Fitting a nanobody to an acidic site on an ASCH domain

This site asks a binder to handle two kinds of chemistry at once: a string of exposed carboxylates, which are costly to bury without partners, and a neighboring patch of aromatic and aliphatic side chains. It belongs to an ASCH domain-containing protein from Nocardioides.

The target sequence: MSDTESLVAAFWEVAKRRARLSSLPGYFGPSALESLAPPAWSFGDSADGEALLTELLASGSLTSEVPLSDYTDADEALPETGTLGILLDGAGAPVALVVTDEVQVSTAAAGETVSETLRVVYRA

The starting nanobody: QVQLVESGGGLVQAGGSLRLSCAASRSVPRVHKMGWYRQAPGKQRELVADISRRGRINYADSVKGRFTIARDNAKNTAYLQMNSLKPEDTAVYYCNARLKHPFSYNLWGQGTQVTVSS

Co-folded model of the target and the binder:
């Protein structure tokens, strides 16, 4: 087990007890709570990534809007409401449990866009 | 920290050509789309061209037929060949990399000046 995996597992044990996961919109059951930590990820080690992490932690949420073609060109599924993740900082340390709070497809003059809102559920 | 680094800008006469390059300072996984935006003084930043990992390309109408974008997925490097340059192409050109999965966000370069004299 890598050091990151160990840190994520420890973070998850605390987060799943402190967070009210059953009350999250789109959350579909306790099985992710009982056996496996959600996937861990980061905004990376860049100035842009640090700014996004800072904004997310300060405001509690972050919204991204991209063309629908970003998904369809790559044959990728849209994000799903209720998907959990463990957010790492640029050094790889877990700092927050986040959820995909909202996913909307909207029509704009230039075509369809996907809006995804990420929300902090628990922070260390 | 990871940075996108542009090169290849400069001063060129109308009708000339320039080739811009953009590379990440370190390997960055999961780069979905790379592209070039430009901003002239007093104007908003606008898309010039972008290219997806699978090779799908978009161009702004103002550059179609004159500019060609390419990328090297292994090196996370994008190139913009700019031919038949016009004074109206004068701007700071910014490299962009869009990261996706699980959440979409952008990396931006610091920009490289392109100046086209008449």
């Amino acid at each position: 087990m890598s050091d990151t995996e160990s840190l994520v597992a420890a973070f998850w044990e605390v987060a799943k007890r402190r967070a009210r996961l059953s009350s999250l919109p789109g959350y579909f059951g306790p099985s992710a709570l009982e056996s496996l930590a959600p996937p861990a990820w980061s905004f990376g080690d860049s100035a842009d990534g640090e700014a996004l992490l800072t904004e997310l932690l300060a405001s509690g949420s972050l919204t991204s809007e991209v063309p629908l073609s970003d998904y369809t060109d790559a044959d990728e599924a849209l994000p799903e409401t209720g998907t959990l993740g463990i957010l790492l900082d640029g050094a790889g340390a877990p700092v927050a449990l986040v959820v995909t709070d909202e996913v909307q497809v909207s029509t704009a003059a230039a075509g369809e866009t996907v809006s995804e809102t990420l929300r902090v559920v628990y922070r260390a | 920290q990871v940075q996108l680094v542009e090169s290849g800008g400069g001063l060129v006469q109308a009708g000339g050509s320039l080739r811009l390059s953009c590379a990440a300072s370190r390997s960055v996984p999961r780069v979905h789309k790379m592209g070039w935006y430009r901003q002239a003084p007093g104007k908003q930043r606008e898309l010039v061209a972008d290219i997806s990992r699978r090779g799908r390309i978009n161009y702004a109408d103002s550059v179609k037929g004159r500019f060609t974008i390419a990328r090297d997925n292994a090196k996370n490097t994008a190139y913009l060949q700019m031919n038949s340059l016009k004074p109206e192409d004068t701007a700071v050109y910014y490299c962009n990399a869009r990261l996706k999965h699980p959440f979409s966000y952008n990396l931006w370069g610091q920009g490289t000046q392109v100046t086209v004299s008449s």

Numbering runs sequentially along each chain, without an antibody scheme. Every structure here is computed, and every gain or loss is an estimate rather than a measurement.

Initially, the nanobody's CDR1 and CDR2 face the target's acidic stretch from Asp70 to Glu76, while CDR3 lays Phe103 against the target's Trp41, Phe43, Leu62, Thr63, Ser64, Glu116 and Leu118. All mutations are in the nanobody, and each mutant is compared with the template, the best design so far.

Predicted binding strength for Phe103→His + Leu107→Thr is lower than for the template. No reliable pose emerges. Both CDR3 side chains become more polar, so the cost may lie in Phe103's largely nonpolar seat, in Leu107's packing against target Asp48, or in both.

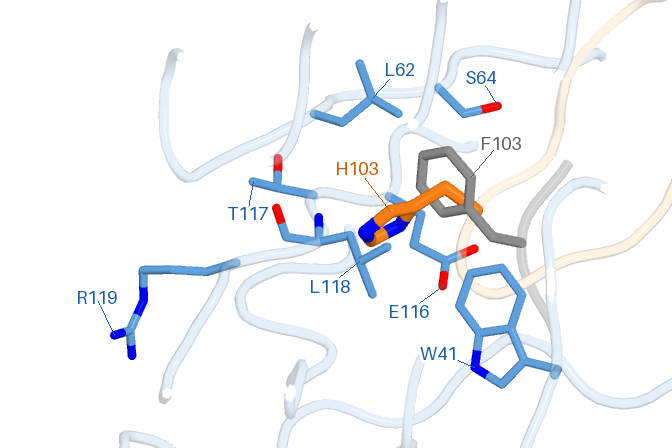
Phe103→His overlaid on the template's pose near target Trp41, Leu62 and Leu118, with the old side chain gray, the new one orange and target residues blue. In every panel, a dashed line is a polar contact in that particular model; a bond that most other predictions lack is treated as absent in the text.

Arg53→Ala + His101→Val is predicted to enhance affinity. Neither original residue holds a steady contact, nor does Ala53 in CDR2, but Val101 in CDR3 now packs against target Trp41. That nonpolar contact plausibly outweighs Arg54's lost hydrogen bond to the target's Ala74 backbone, though neither mutation is tested alone. This mutant becomes the template.

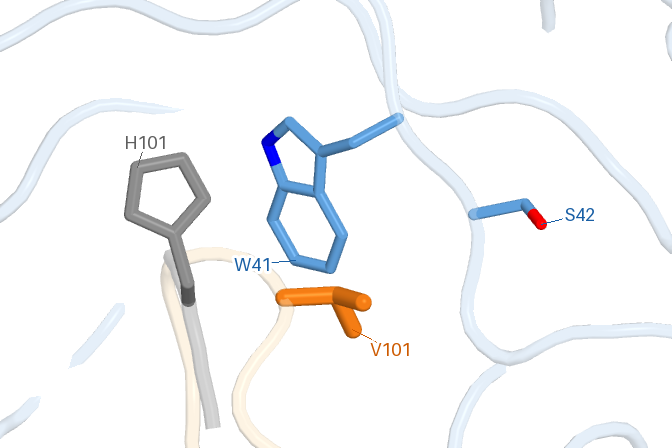
His101→Val beside target Trp41 and Ser42.

If the binder takes on Arg56→Asn + Asn106→Gly, its engagement is expected to be severely impaired. The complex cannot be modelled with confidence. Asparagine cannot replace the salt bridge from Arg56 in CDR2 to target Asp73. Asn106 only grazes target Asp48, although glycine there could loosen CDR3.

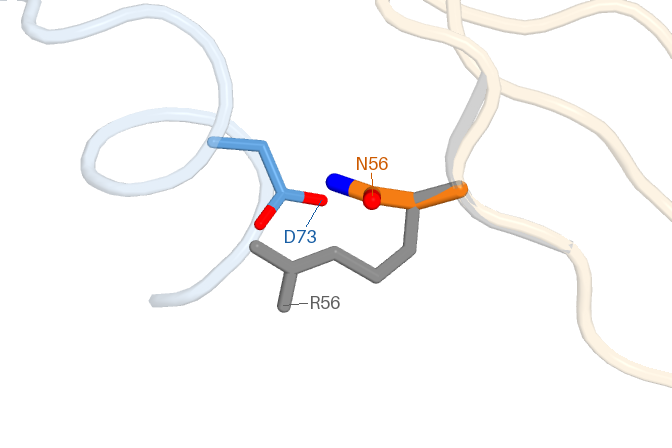
Arg56→Asn overlaid on the template's pose at target Asp73.

When Pro102→Gly + Phe103→Trp is introduced, predicted binding weakens sharply. There is no dependable pose to inspect. The proline that rests on target Trp41 is gone, and the larger indole may not fit where the phenyl ring sits.

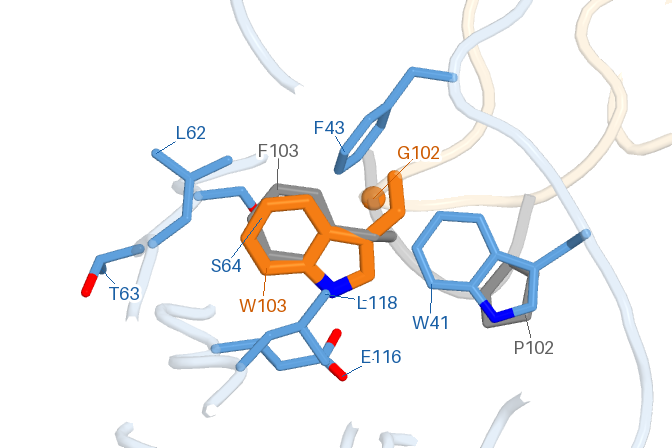
Pro102→Gly + Phe103→Trp among target Trp41, Phe43, Leu62 and Leu118.

Computed binding strength for Ser52→Arg + Arg98→Gly is far below the template's. Its placement is uncertain. Ser52 in CDR2 has no steady contact at this stage, whereas Arg98 in CDR3 pairs with target Asp70. An arginine added elsewhere apparently does not make up for removing that one.

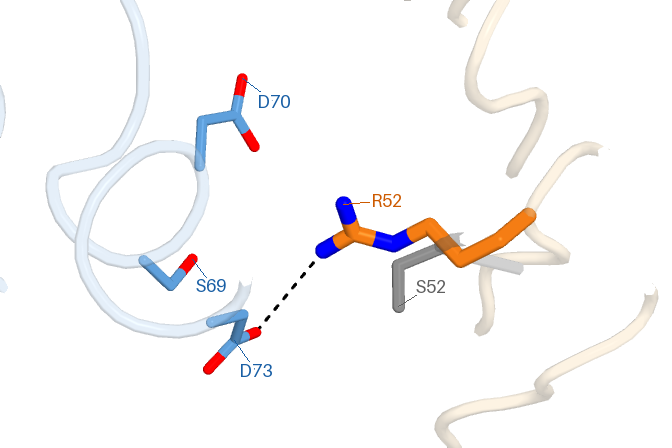
Ser52→Arg near target Ser69, Asp70 and Asp73.

Pro102→Ala + Ser104→Leu is predicted to reduce affinity greatly. Again the pose is unresolved. Alanine offers target Trp41 less surface than proline does, and leucine may crowd the space where Ser104 just brushes target Ser64, Val66 and Tyr71.

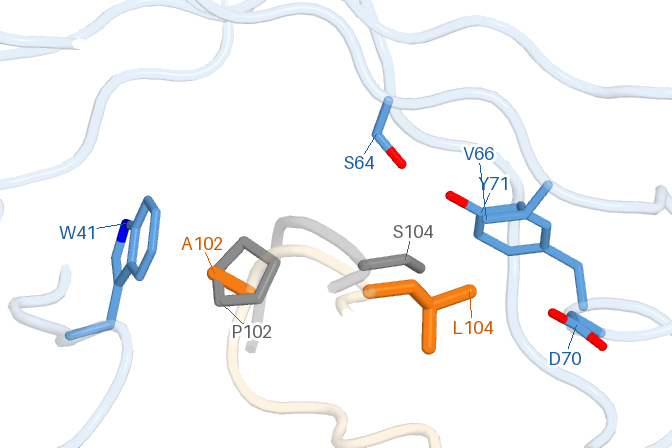
Pro102→Ala + Ser104→Leu near target Trp41, Ser64, Val66 and Tyr71.

With Lys33→Arg + Pro102→Gly, modelled engagement is greatly enhanced. Arg33 in CDR1 keeps the salt bridge to target Asp70 and adds a hydrogen bond to Ser69, as a guanidinium's extra donors allow. Gly102 only skims target Trp41 and Glu116, but may let the loop settle differently. The binder's His32 gains contacts with target Tyr71 and Glu76, while Lys100 loses its bridge to Glu76 and Arg54 a hydrogen bond to the Asp73 backbone.

Both mutations enter the template, with the credit undivided. Since glycine is acceptable here, tryptophan becomes the likelier culprit in the earlier Gly102 mutant.

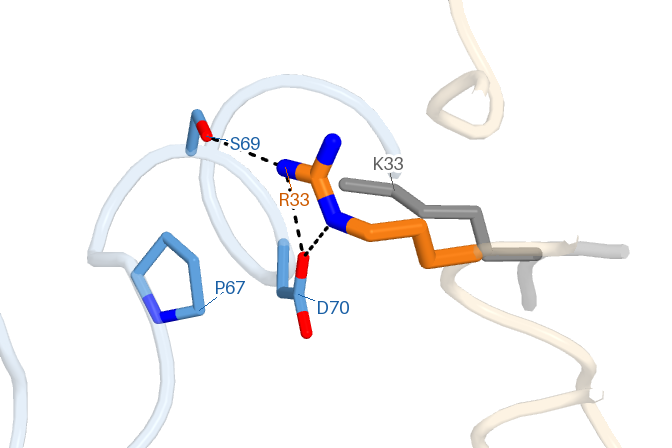
Lys33→Arg beside target Pro67, Ser69 and Asp70.

Introducing Arg30→Lys + Phe103→Ile weakens predicted binding drastically. No trustworthy pose results. In the template, Arg30 in CDR1 packs and pairs with target Glu76. Lysine keeps the charge and isoleucine the hydrophobicity, so shape probably matters at one or both positions.

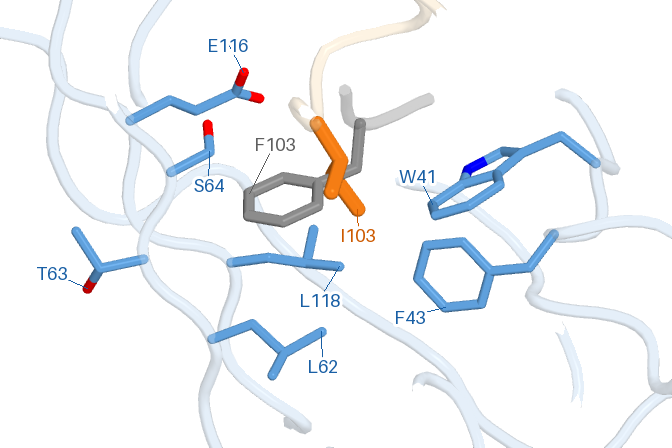
Phe103→Ile overlaid on the template's pose among target Trp41, Phe43, Leu62 and Leu118.

Binding for Lys100→Arg + Gly102→Pro is estimated to be much weaker than for the template. Arg100 reproduces the lysine's current contacts with target Tyr71 and Glu116, and proline regains target Trp41. However, Phe103 loses Trp41, His32 stops packing on target Glu76, and Arg54 loses its bridge to target Asp75. New contacts from Arg33 to target Asp73 and Arg54 to target Ala74 seem not to compensate. A stiffer loop may be shifting the interface, although Arg100 could contribute.

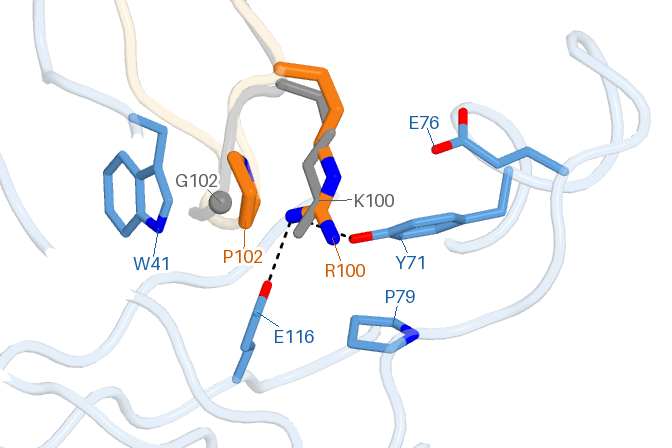
Lys100→Arg + Gly102→Pro near target Trp41, Tyr71, Glu76 and Glu116.

Ser52→Val + Val101→Lys is predicted to cut affinity steeply. The model finds no convincing pose. Ser52 by now hydrogen-bonds to target Asp73, which valine's side chain cannot do, and lysine puts a charge where Val101 meets target Trp41.

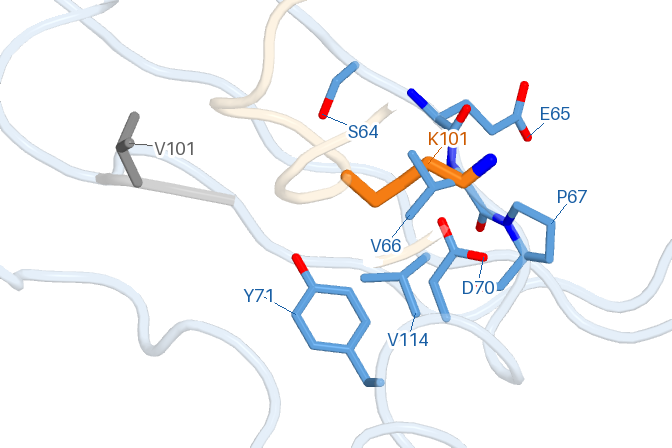
Val101→Lys overlaid on the template's pose, with target Ser64, Val66, Asp70 and Tyr71.

If the binder acquires Arg30→Tyr + Asn106→Leu, its engagement is expected to suffer badly. The pose is too uncertain to read. Tyrosine forfeits the salt bridge to target Glu76, a more obvious loss than Asn106's glancing contact with target Asp48, but the two effects cannot be separated.

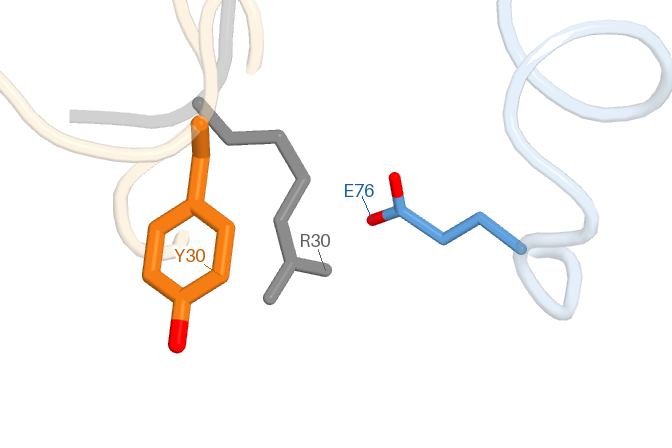
Arg30→Tyr beside target Glu76.

When Arg98→His + Gly102→Ser goes into the template, computed binding falls a long way. No pose is secure. Histidine, shorter and mostly neutral, is a poor substitute for an arginine that lies on target Val66 and pairs with Asp70. Serine may also restrict the backbone at 102.

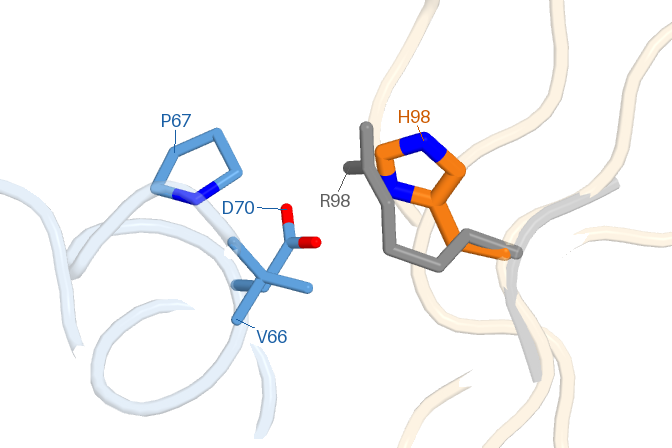
Arg98→His near target Val66, Pro67 and Asp70.

Predicted binding strength for His32→Leu is higher than for the template. Leucine still packs on target Asp70 and Glu76, but gives up the Tyr71 contact and the hydrogen bond to Glu76. Arg30 now packs on target Ala74 and bonds to its backbone, and Arg54 gains a bridge to target Asp73. Hydrogen bonds from Arg33 to target Ser69 and Lys100 to target Tyr71 disappear. The benefit may come from how the neighboring arginines settle, and Leu32 joins the template.

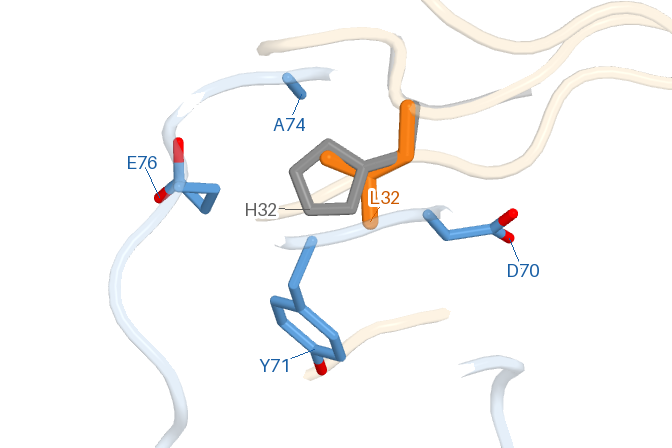
His32→Leu among target Asp70, Tyr71, Ala74 and Glu76.

Arg56→Asn + Val101→Tyr is predicted to lower affinity substantially. Asn56 still hydrogen-bonds to target Asp73, and Tyr101 still packs on target Trp41. The partners are unchanged, but a salt bridge has become a neutral bond. Both Asn56 mutants fare poorly, which suggests the charge matters, though tyrosine's bulk may also cost something.

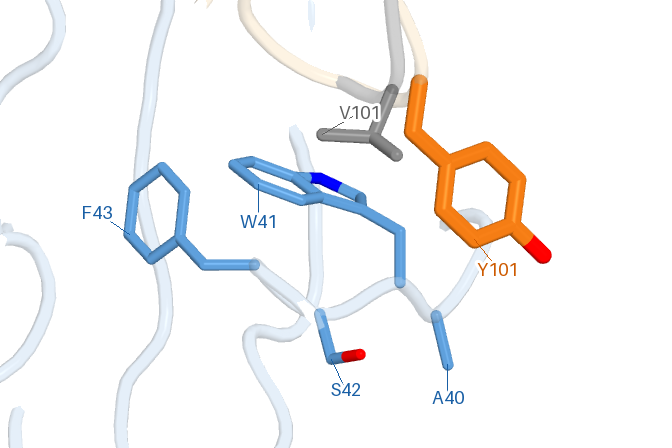
Val101→Tyr beside target Trp41, Ser42 and Phe43.

With Ala53→Tyr, modelled engagement is heavily impaired. Tyrosine packs on target Ala74, as the alanine has come to do, but neighboring Arg54 loses both its hydrogen bond to the target's Thr72 backbone and its bridge to Asp73. The ring probably pushes that arginine out of position.

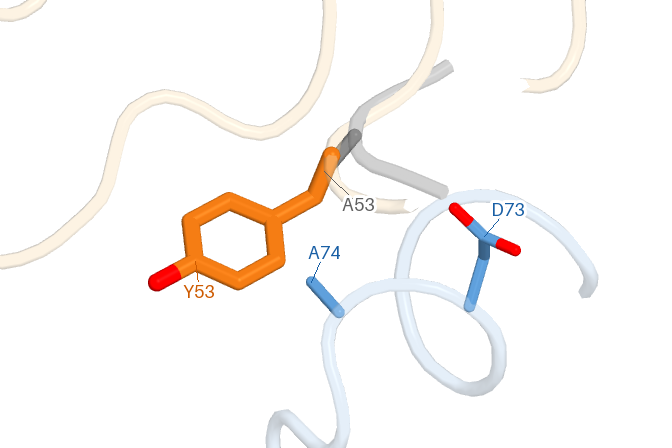
Ala53→Tyr beside target Asp73 and Ala74.

When Ser52→Arg is introduced alone, predicted binding is weakened. The arginine trades serine's hydrogen bond to target Asp73 for one to Ser69, packs on both, and bridges to Asp70. Arg54 and Arg56 gain some packing, yet Arg54 again loses its bonds to target Thr72 and Asp73. Since the binder's Arg33 and Arg98 already serve Asp70, another cation there may add too little to cover that loss.

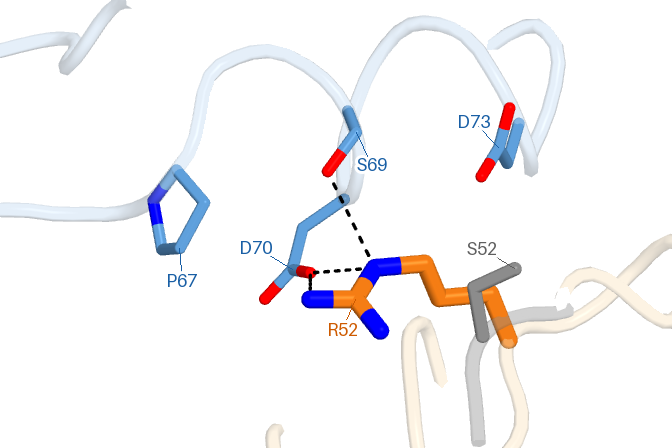
Ser52→Arg near target Ser69, Asp70 and Asp73.

Computed binding strength for Phe103→His + Leu107→Asp is far lower than for the template. No credible pose remains. Histidine again makes position 103 more polar, and aspartate would set a negative charge against target Asp48, where leucine packs without repulsion.

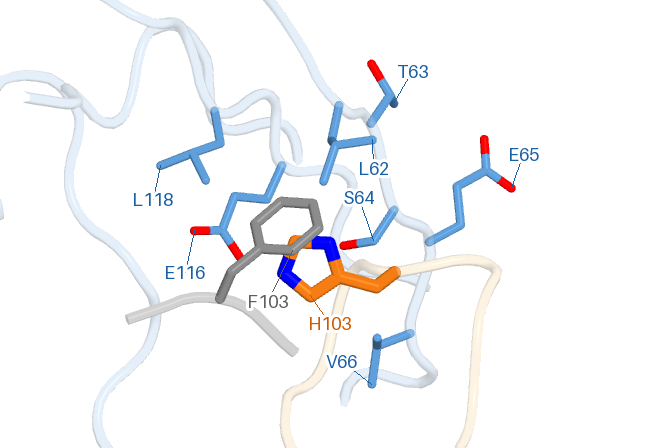
Phe103→His overlaid on the template's pose near target Leu62, Ser64, Glu116 and Leu118.

The best design overall therefore carries His32→Leu + Lys33→Arg + Arg53→Ala + His101→Val + Pro102→Gly. It is predicted to bind far better than the starting nanobody, and its interface is modelled with confidence.

Its sequence: QVQLVESGGGLVQAGGSLRLSCAASRSVPRVLRMGWYRQAPGKQRELVADISARGRINYADSVKGRFTIARDNAKNTAYLQMNSLKPEDTAVYYCNARLKVGFSYNLWGQGTQVTVSS

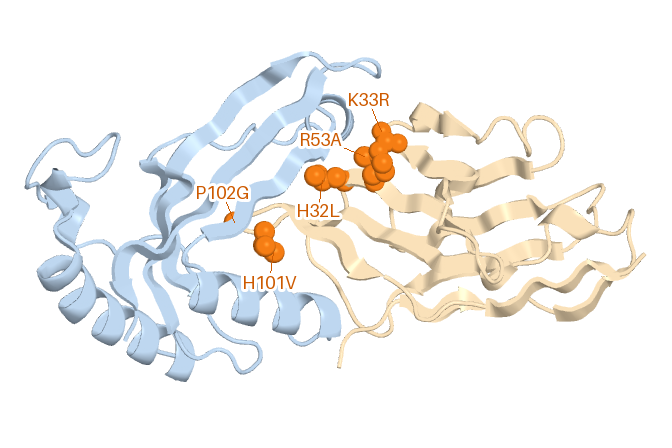
The final complex, with the target pale blue, the binder pale orange and the side chains that differ from the start as orange spheres.

For this target, the predictions favor well-placed arginines along the acidic surface. The binder's Arg26 meets target Asp45, Arg30 meets Glu76, Arg33 and Arg98 share Asp70, and Arg54 and Arg56 cover Asp73, with Arg54 also reaching Asp75. Between them, the binder does best with a small hydroxyl at 52, a small side chain at 53 and leucine at 32.

On the nonpolar patch, the models favor the binder's Phe103, with compact, hydrophobic Val101 against target Trp41 and flexible Gly102 between them. The binder's Lys100 and Ser104 engage target Tyr71, Tyr105 lies on target Phe43 and Leu52, and Leu107 packs on target Asp48. Most of these preferences rest on paired mutations, and Arg26 and Tyr105 are never varied.

The predictions argue against replacing Phe103, removing arginines that hold salt bridges, or placing an acid opposite target Asp48. They also discourage bulk at binder positions 52 and 53, where even an added positive charge can disturb a better-placed one.